Mutating a nanobody against a STAS domain protein

The target is a STAS domain-containing protein from Heliobacteriaceae: MRFEKEGDRLILLIDTDLTANRVKEIVDEAKRRVAQQGEYDKLVIDLTRVQYIDSTGISFIIGLYKSTCGNGKNFRLTGLNEDLLGLFRLMKLDKIFDMSAAG

The starting nanobody, numbered sequentially along the chain: QVQLVESGGGLVQAGGSLRLSCAASRRDDSIKVAAWFRQAPGKEREFVAKILIAFGSTTYGDSVKGRFTISRDNAEYLVYLQMDSLKPEDTAVYYCAAMRGYGRSDEVEGYQYWGQGTQVTVSS

Backbone model:
């Protein structure tokens, strides 16, 4: 997991699949960083390297969405592959998240 | 640990039909995707069909689309493959597989649970 700052955007780069074990390793740091007020106006989560996600991974993304919107900030997902894009549409998360496909 | 067991394979003439069944040894609510793969002699294991258990959404490999139907009944641990208009090219060992998450669902590497396979032979 890596954070990059580009102007008013905080970019969270997810470096591997979002499983329960991986989320346990990163969730506390990710929540702390996303909760920092005045540091950014838009959170962008880049999922380009994510091929597989379980229920804990989905809950992690939703948790970050709630935190960013609770602080009055914008939220976007990028880099979703075809499987994940389809899944998020089935879950109606495309109606909540600003999101885009890989490439 | 969930164990998967396929049944319903056999010998059938081209143009015929077969129905494969996959039984699970116990309920595992962490299983999110059930699928069928197949392996012809000398070839790699090939994706056939999948179903997303929570949504009922289905996807098929191009070579079987329109001829095969994956389905579930009220027993959440049992998955079927209805195979119609069978061709000699469908001859293979058919495997039931299950995945605990989403993504990689048309790839062997995405699946954690596998059955032993059932032979399907389609004569010309």
């Amino acid at each position: 997991m890596r954070f990059e700052k580009e102007g008013d955007r905080l970019i969270l780069l997810i470096d591997t699949d979002l499983t329960a074990n991986r989320v346990k390793e990163i969730v506390d740091e990710a929540k702390r960083r996303v909760a920092q007020q005045g540091e950014y106006d838009k959170l962008v989560i880049d999922l380009t390297r994510v091929q597989y996600i379980d229920s804990t991974g989905i809950s992690f993304i939703i948790g970050l969405y709630k935190s960013t919107c609770g602080n009055g900030k914008n939220f976007r997902l990028t880099g979703l592959n075809e499987d994940l894009l389809g899944l998020f549409r089935l879950m109606k998360l495309d109606k909540i998240f600003d999101m885009s496909a890989a490439g | 640990q969930v164990q998967l067991v396929e049944s319903g394979g056999g010998l059938v003439q081209a143009g015929g039909s077969l129905r494969l069944s996959c039984a699970a040894s116990r309920r595992d609510d962490s299983i999110k995707v059930a699928a069928w793969f197949r392996q012809a002699p000398g070839k790699e294991r090939e994706f056939v069909a999948k179903i997303l258990i929570a949504f009922g959404s289905t996807t098929y490999g191009d070579s079987v689309k329109g001829r095969f139907t994956i389905s579930r009944d009220n027993a959440e641990y049992l998955v079927y493959l209805q195979m119609d208009s069978l061709k000699p090219e469908d001859t293979a060992v058919y495997y039931c597989a299950a995945m605990r998450g989403y993504g990689r669902s048309d790839e062997v590497e995405g699946y954690q649970y596998w059955g032993q396979g059932t032979q399907v032979t389609v004569s010309s």

All structures and binding effects described here are computed, and none has been measured.

What happens when the nanobody takes S57D in CDR2 and Q112V in CDR3?

Prediction: The mutant ranks far lower than the parent sequence, the best design so far. The binder's Ser57 only grazes the target's Leu90, and its Gln112 grazes the target's Tyr52. The mutant has no reliable binding pose. A charge beside leucine may be unwelcome, but such light contacts explain little.

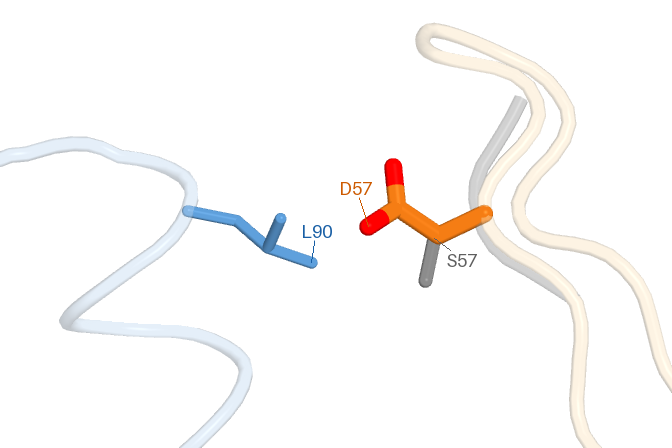
S57D overlaid on the parent pose near target Leu90, with the old side chain gray, the new one orange and target residues blue. Dashes in these pictures mark polar contacts in a single prediction; the text counts only contacts that most of the models share.

How do Y102I and G110L, both in CDR3, fare?

Prediction: They are expected to reduce affinity sharply, and the model cannot place the mutant with confidence. In the parent, Tyr102 forms a backbone-to-backbone hydrogen bond with target Ile53 and rests against target Ile58 and Leu87. Isoleucine is also hydrophobic, but may be too short to fill that space. Leucine at 110 adds bulk where glycine skims target Tyr52, so either mutation could be responsible.

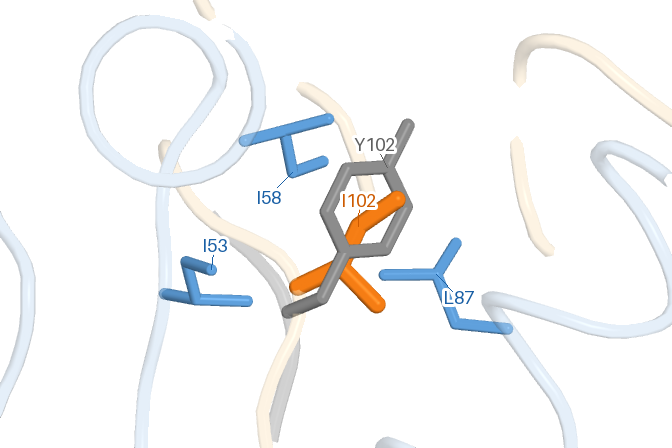
Y102I overlaid on the parent pose, with target Ile53, Ile58 and Leu87.

What about G101Y and S105K in the same loop?

Prediction: This pair ranks much lower, with no dependable pose. The binder's Gly101 makes a backbone hydrogen bond to target Tyr52, and Ser105 hydrogen-bonds to target Asp83. Lysine complements aspartate in charge, but may be too long for a spot that suits serine. The tyrosine's own effect cannot be separated out.

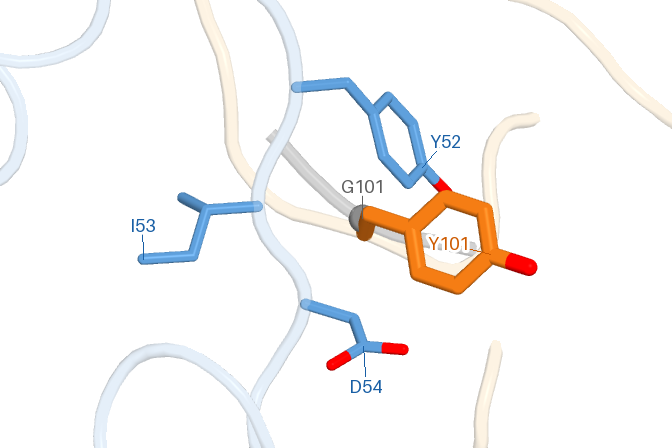
G101Y overlaid on the parent pose, with target Tyr52, Ile53 and Asp54.

How does S57F in CDR2 combine with Y102K in CDR3?

Prediction: The mutant ranks lower, and its placement is uncertain. Phenylalanine could in principle suit target Leu90, which Ser57 only brushes. Lysine, however, replaces the ring lying against target Ile58 and Leu87 with a flexible, charged chain, a plausible source of the loss.

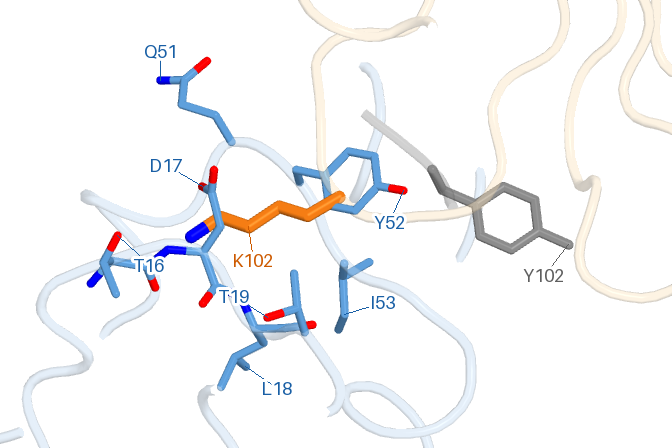
Y102K overlaid on the parent pose, with target residues including Thr19, Tyr52 and Ile53.

What do G101F and E107Q do to CDR3?

Prediction: Together they are expected to enhance affinity, and this mutant becomes the parent sequence. Where glycine offered a backbone hydrogen bond to target Tyr52, Phe101 lays a ring against target Thr19, Tyr52 and Asp54. The binder's Arg104 also settles against Tyr52, while losing a backbone hydrogen bond to target Asp83. Position 107 has no lasting target contact before or after, so the added packing is the likelier cause, though removing a negative charge may help. The result also suggests that a ring at 101 was not in itself the trouble with G101Y and S105K.

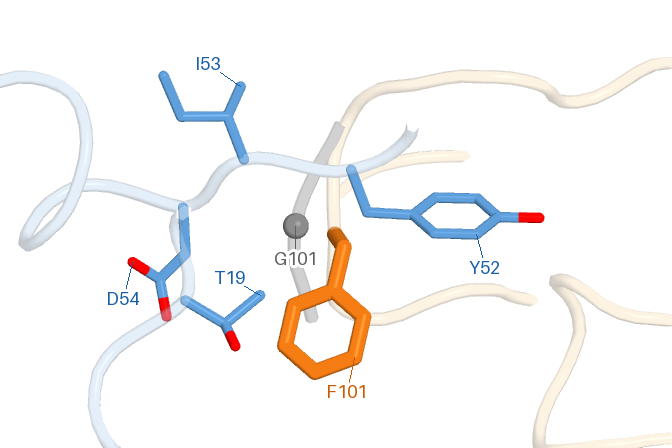
G101F with target Thr19, Tyr52, Ile53 and Asp54.

Do K32N and V33I in CDR1 make a difference?

Prediction: The ranking is essentially unchanged, and the parent sequence stays. One mutation removes a positive charge and the other adds a methylene group, but neither position holds a steady contact with the target in either design.

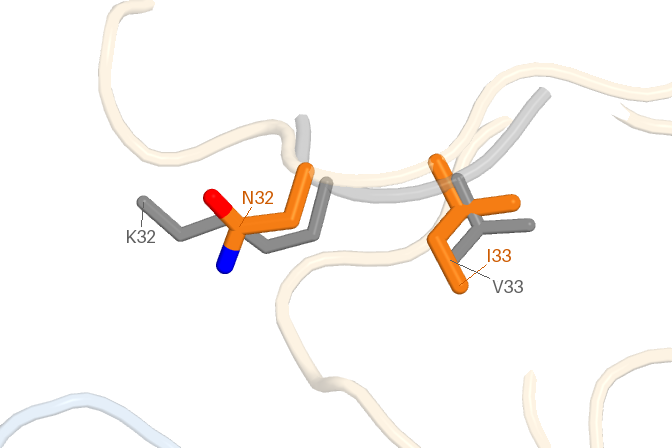
K32N and V33I, with no target residue near enough to draw.

What follows from Y102R and S105I in CDR3?

Prediction: A large drop in affinity is expected, and no convincing pose emerges. Arginine puts a charge where Tyr102 meets target Leu87 and pairs its backbone with Ile53. Isoleucine lacks the hydroxyl that Ser105 offers to target Asp83. Both mutations plausibly mismatch their surroundings.

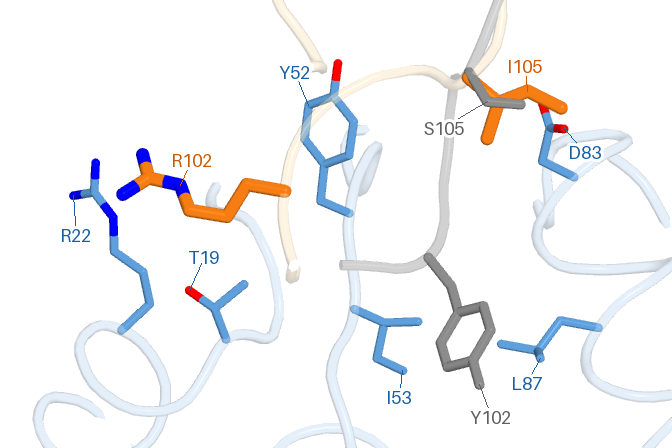
Y102R and S105I overlaid on the parent pose, with target residues including Ile53, Asp83 and Leu87.

How does the nanobody respond to M99A and D106S in CDR3?

Prediction: It ranks far lower and has no trustworthy pose. The binder's Met99 lies against target Tyr52, a ring that alanine is probably too short to reach. Asp106 has no steady target contact in this parent, which makes the lost methionine the stronger suspect.

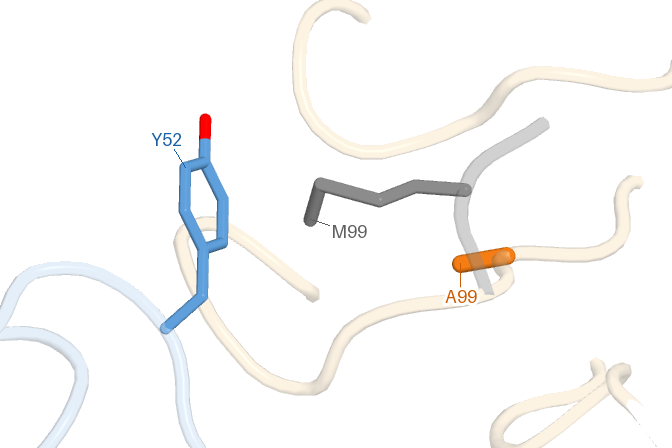
M99A with target Tyr52.

And if D106S is paired with G56D in CDR2?

Prediction: This mutant ranks higher, and both mutations pass into the parent sequence. Neither position makes a lasting target contact before or after, so contacts do not explain the gain. Asp106 sat near target Asp83 in the starting design, and serine might ease some remaining repulsion. Since D106S is tolerated here, M99A probably caused the previous loss.

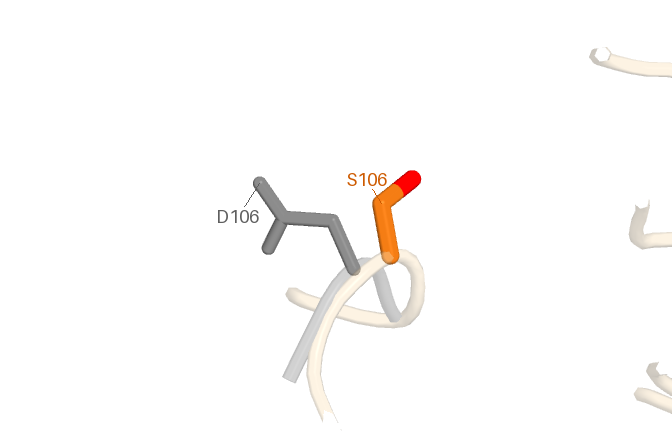
D106S, with no target residue near enough to draw.

What is the effect of G103Y and G110Y in CDR3?

Prediction: Affinity is expected to fall steeply, with the binding pose left unresolved. The binder's Gly103 lightly touches target Gln51, Tyr52, Asp83 and Leu84, while Gly110 skims Tyr52. Light contact need not mean spare room: glycine can fit tight spaces and adopt backbone angles that are difficult for tyrosine.

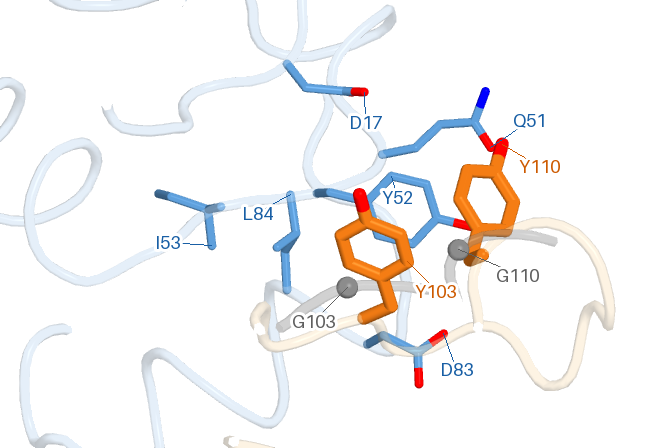
G103Y and G110Y overlaid on the parent pose, with target residues including Gln51, Tyr52, Asp83 and Leu84.

Where does F55Y in CDR2, with the reversion F101G in CDR3, land?

Prediction: It ranks far below the parent sequence. Phe55 sits against target Leu87, Leu90 and Met91, whereas Tyr55 keeps only Leu90 and Met91, perhaps because its hydroxyl suits this oily patch poorly. Gly101 recovers its backbone hydrogen bond to target Tyr52 but gives up the ring's packing against Thr19 and Tyr52.

The binder's Arg104 shifts too, losing its packing and backbone hydrogen bond with Tyr52 while regaining a salt bridge to target Asp17 and a backbone hydrogen bond to Asp83. These polar contacts apparently do not make up for the lost packing, though the blame cannot be divided between the mutations.

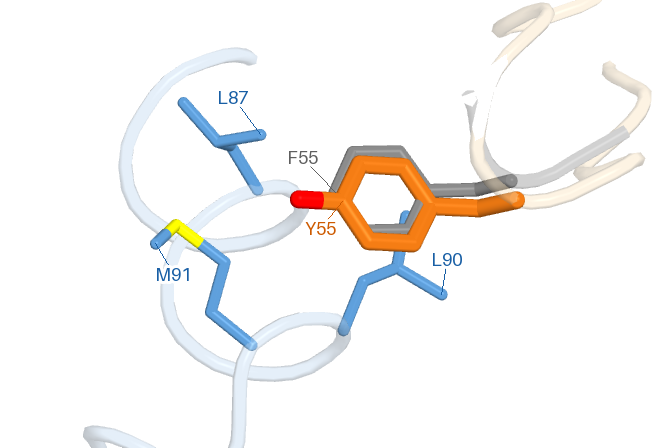
F55Y with target Leu87, Leu90 and Met91.

What do K32N and V33I do on the current parent sequence?

Prediction: This time the pair is expected to enhance affinity, and it is carried forward. Both CDR1 positions still lack steady target contacts, so the interface offers no explanation. The parent has acquired G56D and D106S since the earlier attempt, which suggests that a mutation's value can depend on its background.

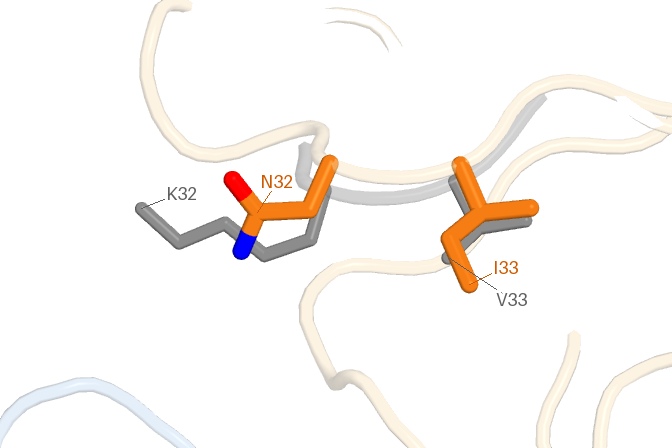
K32N and V33I, with no target residue close enough to show.

What comes of K50H in CDR2 and R104I in CDR3?

Prediction: The mutant ranks much lower, and the model finds no firm pose. The binder's Lys50 forms a salt bridge with target Asp83, which a shorter, mostly neutral histidine is unlikely to preserve. Arg104 lies along target Gln51 and Tyr52, with backbone hydrogen bonds to both. Isoleucine has a backbone too, but lacks arginine's reach.

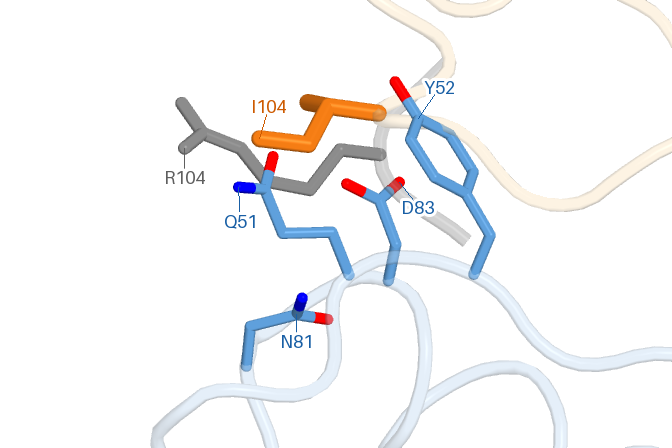
R104I overlaid on the parent pose, with target Gln51, Tyr52, Asn81 and Asp83.

How do G103D and G110D in CDR3 compare with the parent?

Prediction: They are expected to reduce affinity greatly, and no reliable pose is found. Aspartate at 103 would bring a negative charge near target Asp83, and at 110 it would replace the glycine beside target Tyr52. Repulsion may contribute, but tyrosines also fared badly here, so crowding or loop shape is the more general explanation.

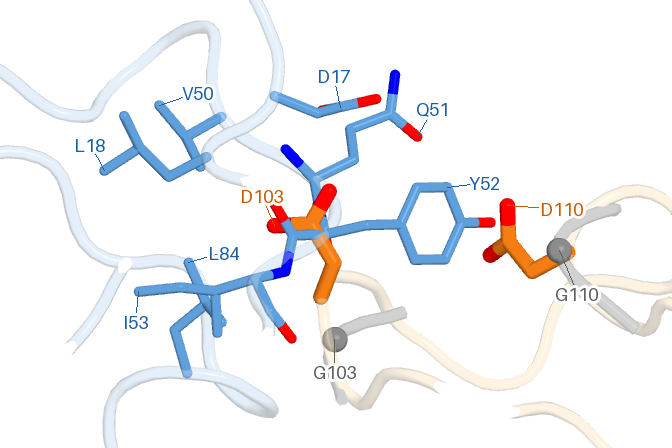
G103D and G110D overlaid on the parent pose, with target residues including Asp17, Gln51, Tyr52 and Leu84.

What about positive charges in CDR3, through G103K and S105R?

Prediction: Here the ranking falls a long way, and the pose is again undetermined. Gly103 and Ser105 both make only slight contact with target Asp83 in this parent. Lysine and arginine might be drawn to that acid, but their long side chains probably do not fit this stretch of loop.

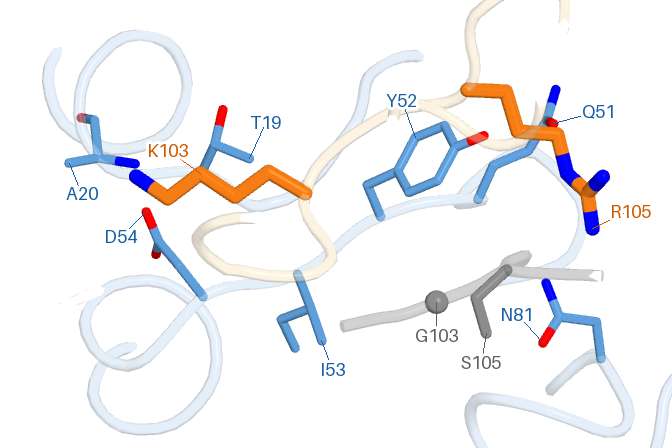
G103K and S105R overlaid on the parent pose, with target residues including Gln51, Tyr52, Asp54 and Asn81.

What does F55D in CDR2 do alongside G103I in CDR3?

Prediction: Much weaker binding is expected, with no credible pose. Aspartate swaps the ring covering target Leu87, Leu90 and Met91 for a charge that is costly to bury. Isoleucine puts a branched side chain where Gly103 slips past target Gln51, Tyr52, Asp83 and Leu84. Either could be enough.

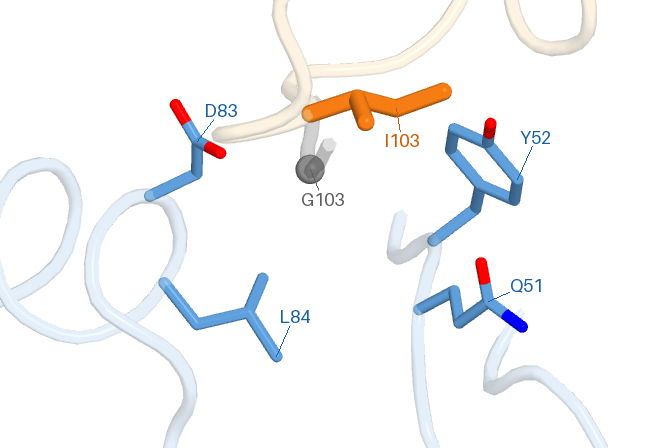
G103I overlaid on the parent pose, with target Gln51, Tyr52, Asp83 and Leu84.

The best design overall carries K32N, V33I, G56D, G101F, D106S and E107Q. It ranks far higher than the start, and its predicted interface is moderately confident.

Its sequence is: QVQLVESGGGLVQAGGSLRLSCAASRRDDSINIAAWFRQAPGKEREFVAKILIAFDSTTYGDSVKGRFTISRDNAEYLVYLQMDSLKPEDTAVYYCAAMRFYGRSSQVEGYQYWGQGTQVTVSS

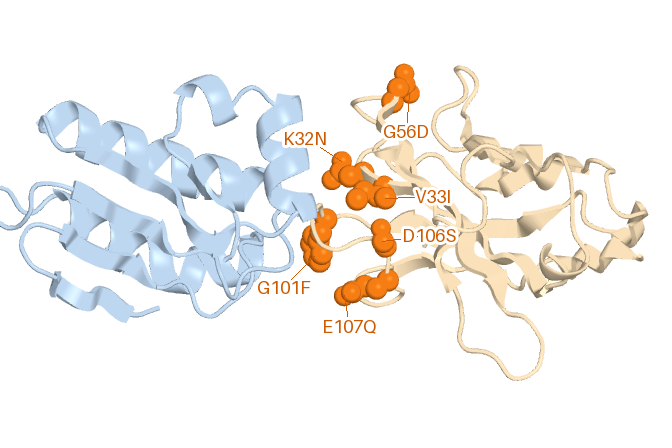
The final complex, with the target pale blue, the binder pale orange and side chains that differ from the start as orange spheres.

The predictions favor a binder that covers two neighboring parts of this target. On the helical side, target Leu87, Leu90 and Met91 call for hydrophobic packing, supplied by the binder's Phe55, with Tyr102 against Leu87 and Ser57 against Leu90. Target Asp83 suits a well-placed positive charge, here Lys50. On the loop side, target Tyr52 favors long or aromatic partners: Met99, Arg104 and Phe101, which also reaches target Thr19. Backbone pairing of Tyr102 with Ile53 and of Arg104 with Gln51 secures that loop, and the binder's Glu109 adds a backbone hydrogen bond with Tyr52.

The predictions also favor keeping glycine at binder positions 103 and 110 and a small polar residue at 105. They weigh against added polarity at 55, losing the ring at 102, shortening Met99 and replacing Lys50 and Arg104 together. Because every mutant carried two mutations, these preferences for individual positions remain inferences.